# Mutating an antibody against a PemK/MazF family toxin

The starting design is an antibody Fv modelled against a bacterial PemK/MazF family toxin from a type II toxin-antitoxin system.

Starting design: VH: EVQLVESGGGLVQPGGSLRLSCAASGFTFRNYWMSWVRQAPGKGLEWVANIGGSGSYTYYLDSLKGRFTISRDNAKNSLYLQMNSLRAEDTAVYYCARDHDDYEEEKPPWGQGTLVTVSS VL: DIQMTQSPSSLSASVGDRVTITCRASQGNSRGPAWYQQKPGKAPKLLLYATSYLQSGVPSRFSGSGSGTDFTLTISSLQPEDFATYYCQQIYSGQITFGQGTKVEIK

Target: MTNYNPGDIVLAPFPFSDLKTKKLRPVLVLANIVFDKKRRLYPVAMVTSQIDSGFIEGDTLLEDWEKSGLLYPSKVRLGKLVTIEHEIIVKKIGTLSSNDSINISRSLKKIFQSWL

The two are predicted to dock like this:
């Protein structure tokens, strides 16, 4: 069983709990949480191609979106988080660049500043 | 119900100009990338251009850069294609198509098309 | 300059036949192609996306497969309404490319 790592860009069906749905969307894996010895939970953030409409705190532009396997200029919405199970993820399509990882880390720190 | 209605096609001489319009309804227009796709008589589909939700990002078929300009007016729910320096090879039905809103590949509507004929 | 090449350009088939159409891309992407159906005088209709995922409302006799640069659309048992032209389509660097089309005709 292949585990996914923080920084991976993966495809998952929407709604994320419904494997019968065929509406795939990219999400950013933020963490790999051990649920038990054989099951993993993945907090993920939405990836969106709506890069120039509406700003939410935590929106982070992906400079290297194409190298990360995305099809359009994209940003990550760190204000829209969900936790999904391993079985929901259809496949990995890429990984954040080092530069984009730095920017995501900075944005995460800002969002959770009061708790850190 | 989602609808896309093209207009502005017609007969034009080589070297002329036309502006195509596409009226959108039934969805939040500003959230979607939009495309123009054309089809010459008896030929296949050819993508022309697309434009992001606010209009800040545009892409064109390389051979059409400089002659065609895609634009949108989100207040009017309208997509446009300005076509300049038209050539006989630009003769086609031009379709307006919803590209995507957020990587969701739900059934995108296409318009019915508008015919552009470039002929002497 | 991405090219999508379909095979065959046309085919003749009978109702009930299994039909296979191939699409080769000059470059791959992370998701693979969409497939569209077009009937004369009508706008194209999306059948499949991301290589193998069936669009809502499309019959299960349509399926897709492939990886890398080589992809296949299959109609398991051709129906009268399936006589049409089929296009593969990919996205690369924000740009969209269609294959040249495959016309499926009644024999």
């Amino acid at each position: 069983m292949t585990n996914y790592n923080p920084g991976d860009i993966v495809l998952a069906p929407f709604p994320f709990s419904d494997l019968k749905t065929k509406k795939l969307r990219p999400v950013l894996v933020l963490a790999n949480i051990v649920f038990d010895k054989k099951r993993r939970l993945y907090p993920v953030a939405m990836v969106t191609s709506q890069i120039d409409s509406g700003f939410i705190e935590g929106d982070t532009l992906l400079e290297d979106w194409e190298k990360s396997g995305l099809l359009y200029p994209s940003k990550v919405r760190l204000g829209k988080l969900v936790t999904i199970e391993h079985e929901i993820i259809v496949k990995k399509i890429g990984t954040l660049s080092s530069n984009d990882s730095i920017n995501i880390s900075r944005s995460l720190k800002k969002i959770f500043q009061s708790w850190l | 119900e989602v609808q896309l209605v093209e207009s502005g096609g017609g007969l034009v001489q080589p070297g002329g100009s036309l502006r195509l319009s596409c009226a959108a309804s039934g969805f939040t227009f500003r959230n979607y990338w939009m495309s123009w796709v054309r089809q010459a008589p008896g030929k296949g589909l050819e993508w022309v251009a697309n434009i992001g939700g606010s209009g800040s990002y545009t892409y064109y078929l390389d051979s059409l850069k400089g002659r065609f300009t895609i634009s949108r007016d989100n207040a009017k729910n309208s997509l446009y294609l300005q076509m300049n320096s038209l050539r006989a090879e630009d003769t086609a039905v031009y379709y307006c198509a919803r590209d995507h809103d957020d990587y969701e590949e739900e059934k995108p509507p296409w318009g019915q098309g508008t015919l552009v004929t470039v002929s002497s | 300059d991405i090219q999508m090449t379909q095979s065959p350009s046309s085919l003749s088939a009978s109702v009930g036949d299994r039909v296979t159409i191939t699409c080769r891309a000059s470059q791959g992407n992370s998701r693979g192609p969409a497939w569209y159906q077009q009937k004369p005088g009508k706008a194209p209709k999306l059948l499949l996306y991301a290589t193998s995922y069936l669009q809502s409302g499309v019959p299960s006799r349509f399926s897709g497969s492939g990886s890398g640069t080589d992809f296949t659309l299959t109609i398991s048992s051709l129906q009268p309404e399936d006589f049409a032209t089929y296009y593969c389509q990919q996205i690369y660097s924000g740009q969209i490319t269609f294959g040249q089309g495959t016309k499926v005709e009644i024999k």

Numbering is sequential along each chain. The heavy chain covers target R25, T48 to D52, Y72 and P73, while the light chain sits over target L71 and reaches K22 and I93. All structures and changes in binding here come from computation, not experiment.

## Heavy-chain G53Y/S54Y, light-chain S30I

Q: Heavy-chain G53 grazes target D52, which heavy-chain S54 hydrogen-bonds. Light-chain S30 bonds to target G69 and K91. Does this design retain, exceed or fall short of the starting design's predicted binding?

A: It falls far short, so the start remains the current lead. No reliable pose emerges; these small positions may lack room for bulky replacements.

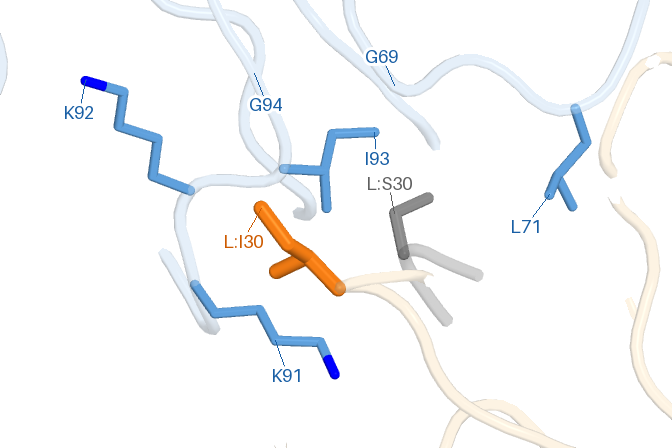
Light-chain S30I (old side chain gray, new orange) is shown near target G69, K91 and I93 (blue). In every panel, a dashed line is a polar contact in that particular model; the discussion ignores those that don't recur across predictions.

## Heavy-chain Y103L, light-chain R31I

Q: Heavy-chain Y103 lies against target R25, P26, T48 and S49 and hydrogen-bonds Y72 and S74. Light-chain R31 touches target L11 and L71. Are these mutations worth making?

A: Probably: a gain in binding is predicted, and both carry forward. Light-chain I31 meets target L71 and I93, plausibly suiting that nonpolar patch better than arginine. Heavy-chain L103 only brushes target K23 and R25, so its contacts do not explain the gain.

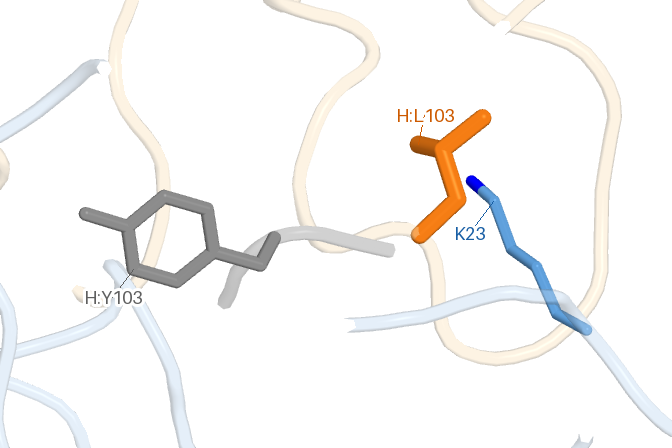
Heavy-chain Y103L appears near target K23, with the old binder laid onto the new pose.

## Heavy-chain G53A/Y57H

Q: Heavy-chain G53 skims target D52, and heavy-chain Y57 rests on target I51 and P73. Do these mutations improve recognition?

A: No, predicted recognition worsens, and both are dropped. The alanine finds no stable contact, and the histidine keeps only target P73, perhaps because its smaller, more polar ring covers less.

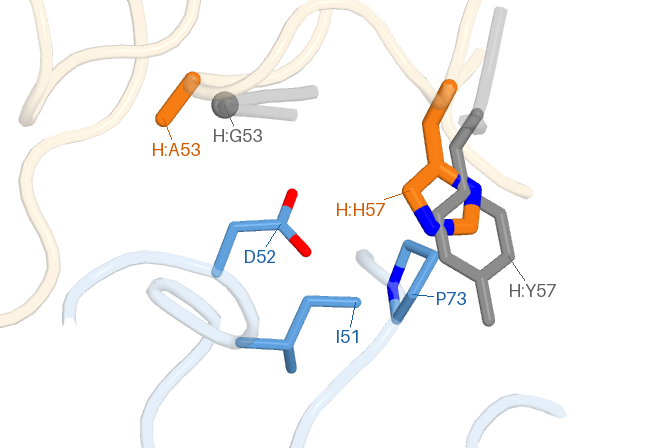
Heavy-chain G53A/Y57H is shown with target I51, D52 and P73.

## Heavy-chain Y59L/D99G, light-chain S30F/A50T

Q: Heavy-chain Y59 touches target P73, and heavy-chain D99 grazes target Y72. Light-chain S30 bonds to target G69 and K91, while light-chain A50 brushes target L24. How does this design compare with the current lead?

A: Predicted binding falls far short, and the lead stands. Without a dependable pose the cause is unclear, though crowding at light-chain position 30 is again possible.

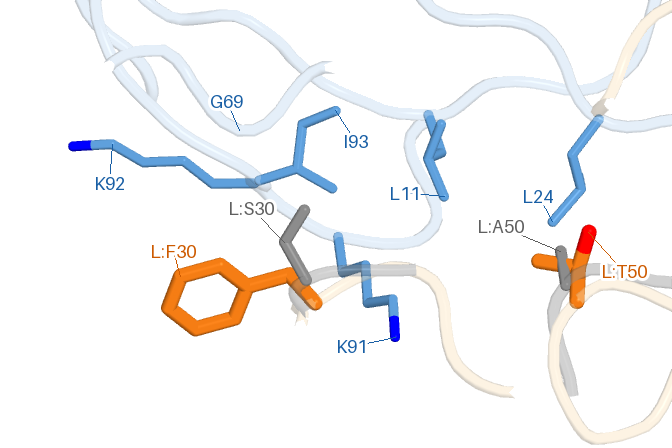
Light-chain S30F/A50T is shown with target L24, G69, K91 and I93.

## Heavy-chain W33Y, light-chain I91F

Q: Heavy-chain W33 hydrogen-bonds the target S49 backbone and lies against Y72 and P73. Light-chain I91 touches target L71 and Y72. Is this pair worth trying?

A: Probably not; binding is predicted to drop sharply, and neither is kept. The pose is uncertain, but tyrosine may not replace tryptophan's broad ring, or phenylalanine may crowd the interface.

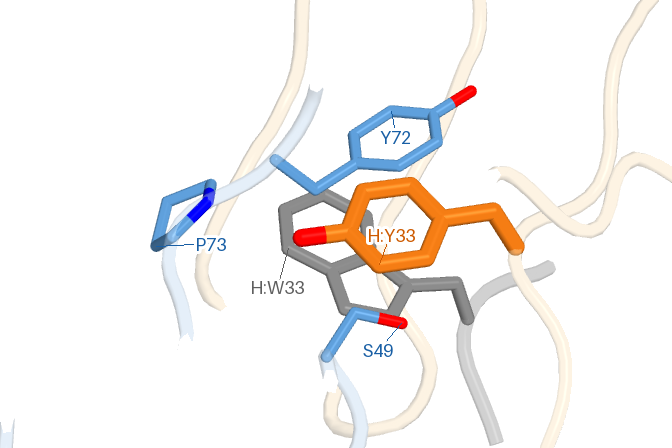
Heavy-chain W33Y appears beside target S49, Y72 and P73.

## Heavy-chain G53D/S54G/S56K, light-chain I91T

Q: Heavy-chain G53 and S54 meet target D52, while heavy-chain S56 has no stable contact. Light-chain I91 touches target L71 and Y72. Does this design recognize the target better?

A: Yes, predicted recognition improves, making it the current lead. Heavy-chain D53 hydrogen-bonds the backbone of target I51, D52 and S53, which may outweigh repulsion between the aspartates. The heavy-chain G54 and K56 backbones bond to target D52, and light-chain T91 preserves the earlier packing.

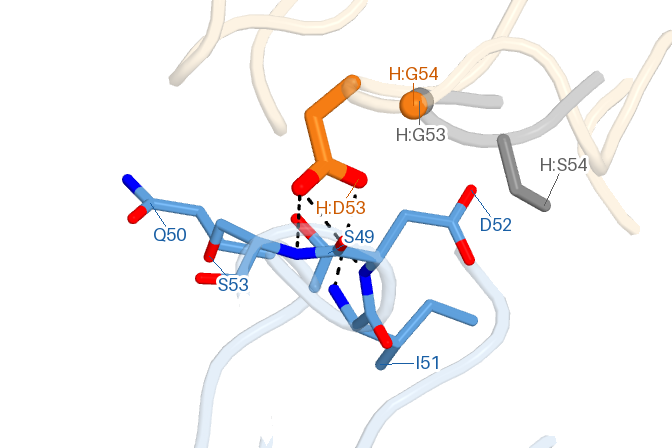
Heavy-chain G53D/S54G is shown along target S49 to S53.

## Heavy-chain D99I/D101T, light-chain Y92K

Q: Heavy-chain D99 hydrogen-bonds target Y72; heavy-chain D101 and light-chain Y92 lack steady contacts. Does this design match, exceed or trail the current lead?

A: It exceeds it in predicted binding and takes over. Heavy-chain I99 and T101 both settle against target Y72, the threonine also bonding to target S49. Light-chain K92 merely grazes target E66. Uncharged neighbours probably suit the target's aromatic ring better than aspartates.

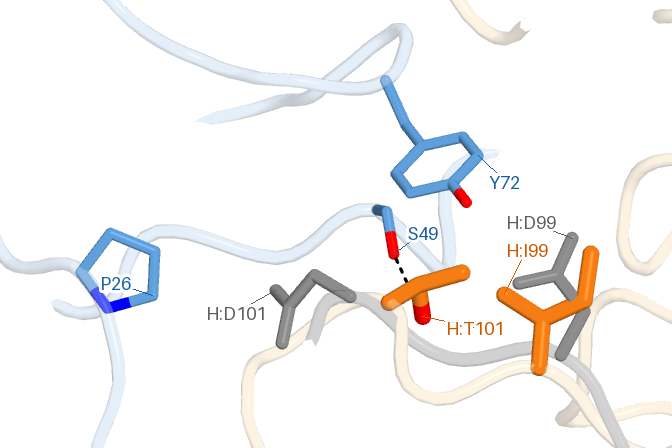
Heavy-chain D99I/D101T appears with target P26, S49 and Y72.

## Heavy-chain D53E/I99D

Q: Heavy-chain D53 bonds to target D52 and S53, and heavy-chain I99 leans on target Y72. Are these changes worthwhile?

A: Probably not; weaker binding is expected, and the lead stays. The longer glutamate bonds to the target backbone but loses S53, while the restored aspartate hardly reaches target Y72. Either loss could matter.

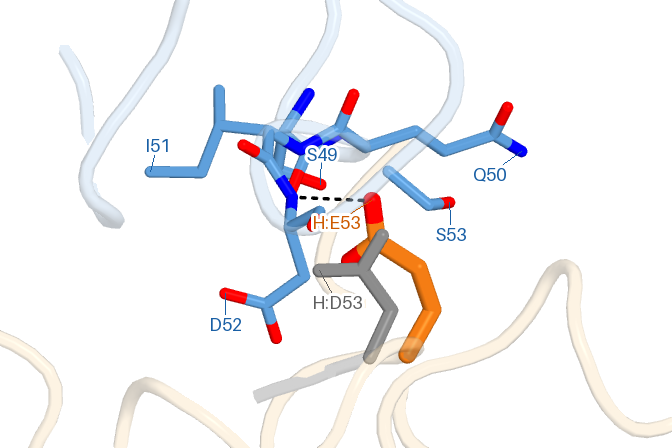
Heavy-chain D53E is shown along target S49 to S53.

## Heavy-chain R30Y/G54E, light-chain N29S

Q: Heavy-chain R30 brushes target S53, the heavy-chain G54 backbone bonds to target D52, and light-chain N29 touches target L71. Does mutating them improve recognition?

A: No, modelled recognition worsens, and none is kept. The tyrosine and serine make no lasting contact. The glutamate touches target D52 without the backbone bond, possibly adding repulsion.

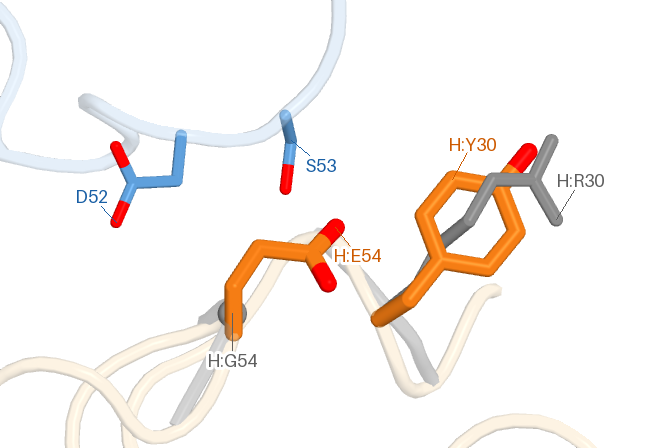
Heavy-chain R30Y/G54E appears with target D52 and S53.

## Heavy-chain D53P/Y59T/D102E

Q: Heavy-chain D53 bonds to target D52 and S53, heavy-chain Y59 rests on target P73, and heavy-chain D102 bonds to target T48 and S49. Does predicted binding hold, rise or fall?

A: It falls, leaving the lead unchanged. Proline loses the aspartate's hydrogen bonds, threonine misses target P73, and glutamate bonds to target S49 but no longer T48. These losses may add up.

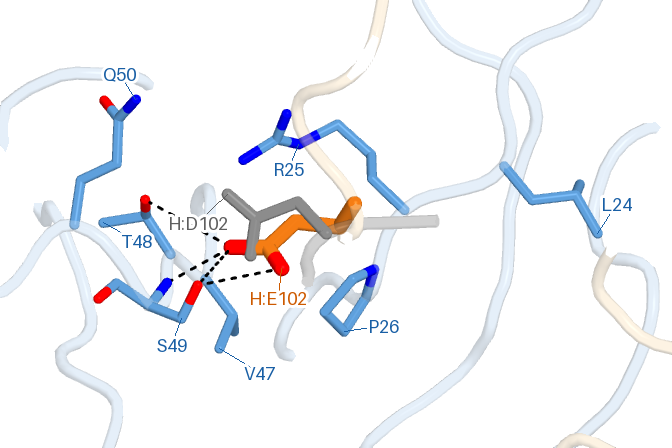
Heavy-chain D102E is shown near target P26, T48 and S49.

## Heavy-chain D53Q/I99M

Q: Heavy-chain D53 bonds to target D52 and S53, while heavy-chain I99 contacts target Y72. Are glutamine and methionine worth a try?

A: Probably not; binding is predicted to weaken, so both are discarded. Glutamine bonds to target S49 and D52 but loses S53, and methionine has no steady partner. Shorter side chains may fit better.

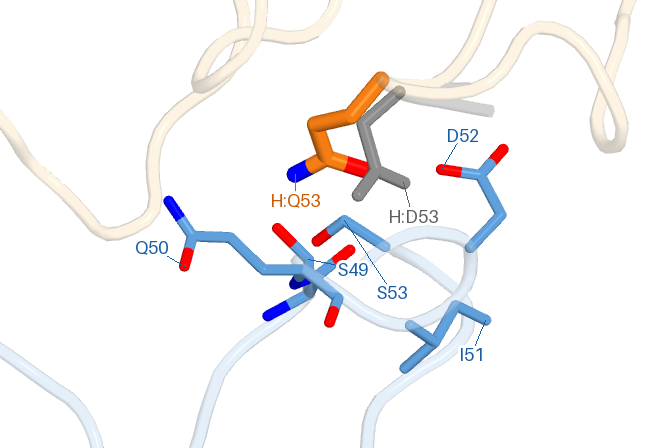
Heavy-chain D53Q appears along target S49 to S53.

## Heavy-chain G52S/P108V

Q: Neither heavy-chain G52 nor P108 consistently touches the target. Do these mutations improve recognition?

A: Yes, predicted recognition improves, and both join the lead. Heavy-chain S52 hydrogen-bonds target D52, and heavy-chain N31 gains a bond to target Q50. The added hydroxyl is a plausible cause, although the valine, still out of contact, could act indirectly.

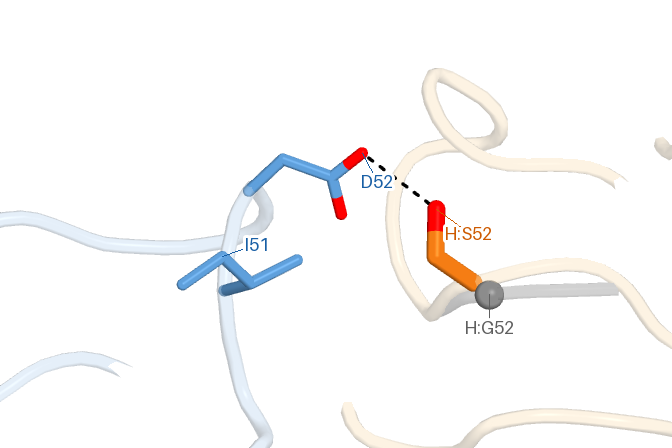
Heavy-chain G52S is shown beside target I51 and D52.

## Heavy-chain W33V/T101F, light-chain N29Y/T91W

Q: Heavy-chain W33 and T101 hydrogen-bond target S49, the tryptophan also covering target Y72 and P73. Light-chain N29 touches target L71, and light-chain T91 bonds to target Y72. Does this design equal, beat or trail the current lead?

A: It trails in predicted binding and is set aside. Every new side chain touches target L71 or Y72, but those hydrogen bonds and the tryptophan's P73 contact disappear. Aromatic bulk apparently does not compensate.

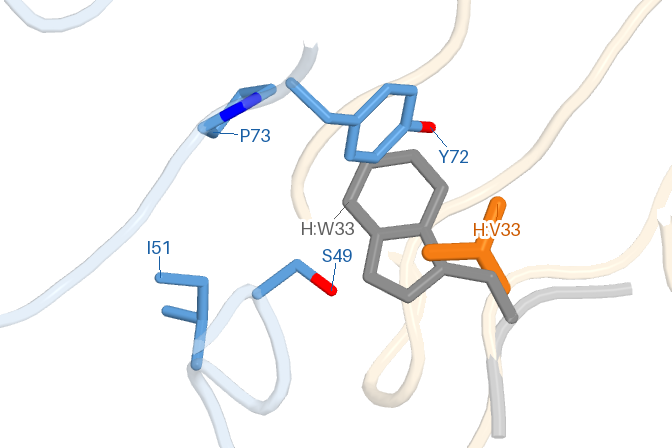
Heavy-chain W33V appears with target S49, I51, Y72 and P73.

## Heavy-chain E106D, light-chain I96F

Q: Heavy-chain E106 forms a salt bridge with target K23, and light-chain I96 skims target Y72. Is this pair worth adopting?

A: Not for binding; little change is expected, and the lead stays. Aspartate preserves the bridge. Phenylalanine lies against target Y72, but light-chain T91 loses its hydrogen bond there, perhaps an even trade.

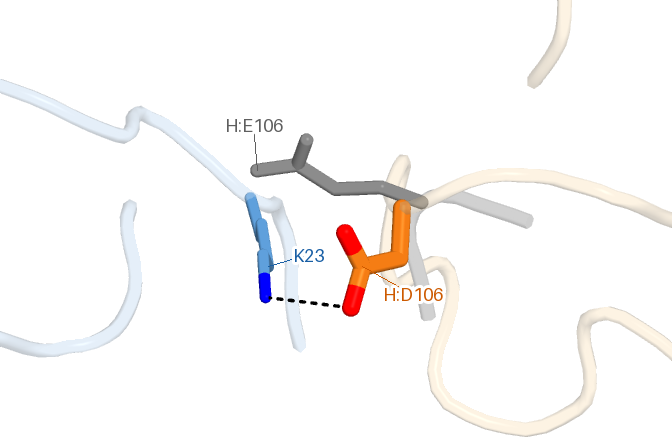
Heavy-chain E106D is shown with target K23.

## Heavy-chain G54R/E106D, light-chain T91V

Q: The heavy-chain G54 backbone bonds to target D52, heavy-chain E106 pairs with target K23, and light-chain T91 bonds to target Y72. Does this design improve recognition?

A: No, predicted recognition is far worse, and it is dropped. Arginine keeps the backbone bond and presses on target D52 and S53, possibly displacing heavy-chain R30 and N31, which lose their bonds. The salt bridge and threonine's hydrogen bond also vanish, so no single cause is isolated.

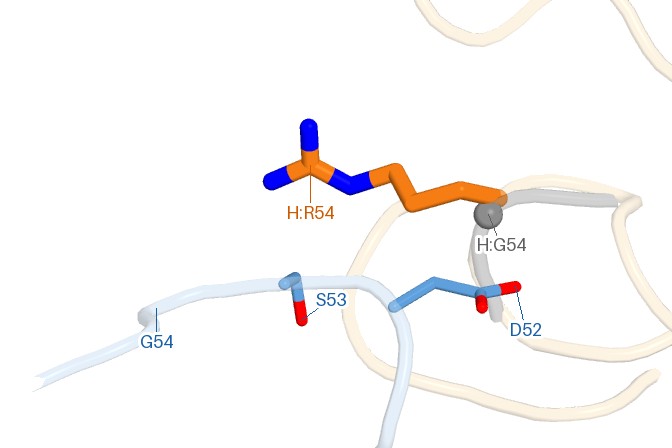
Heavy-chain G54R appears near target D52, S53 and G54.

## The final design and what the target favors

The best design, predicted to bind far better than the start, carries heavy-chain G52S/G53D/S54G/S56K/D99I/D101T/Y103L/P108V and light-chain R31I/I91T/Y92K.

Final design: VH: EVQLVESGGGLVQPGGSLRLSCAASGFTFRNYWMSWVRQAPGKGLEWVANISDGGKYTYYLDSLKGRFTISRDNAKNSLYLQMNSLRAEDTAVYYCARIHTDLEEEKVPWGQGTLVTVSS VL: DIQMTQSPSSLSASVGDRVTITCRASQGNSIGPAWYQQKPGKAPKLLLYATSYLQSGVPSRFSGSGSGTDFTLTISSLQPEDFATYYCQQTKSGQITFGQGTKVEIK

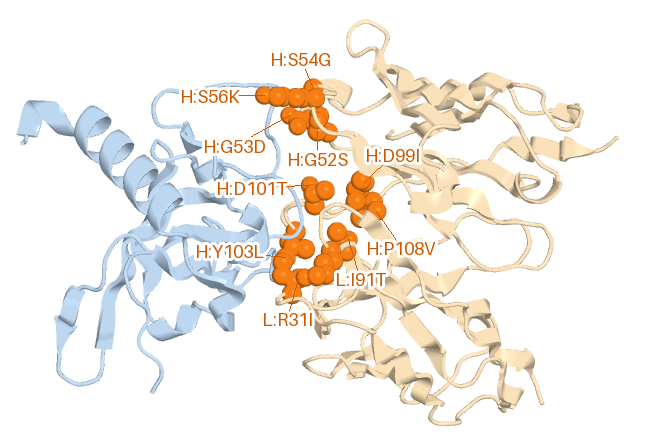
The final complex shows the target in pale blue, the binder in pale orange and mutated side chains as orange spheres.

Because mutations come in groups, individual preferences are inferences. Around target Q50 to S53, the predictions favor compact hydrogen-bonding residues: heavy-chain S52, D53 and G54. Around target L71 to P73, they favor aromatic heavy-chain W33, Y57 and Y59, aliphatic heavy-chain I99 and light-chain I31, and threonines that both pack and bond, heavy-chain T101 and light-chain T91.

Nonpolar heavy-chain L103 ends up against target L11 and L24. Heavy-chain D102 bonds to target T48 and S49, while acidic heavy-chain E104 and E106 pair with target R25 and K23.

The predictions disfavor designs that put bulk at light-chain 30 or heavy-chain 54, replace heavy-chain D53, shrink the aromatics over target P73, or trade hydrogen bonds for size.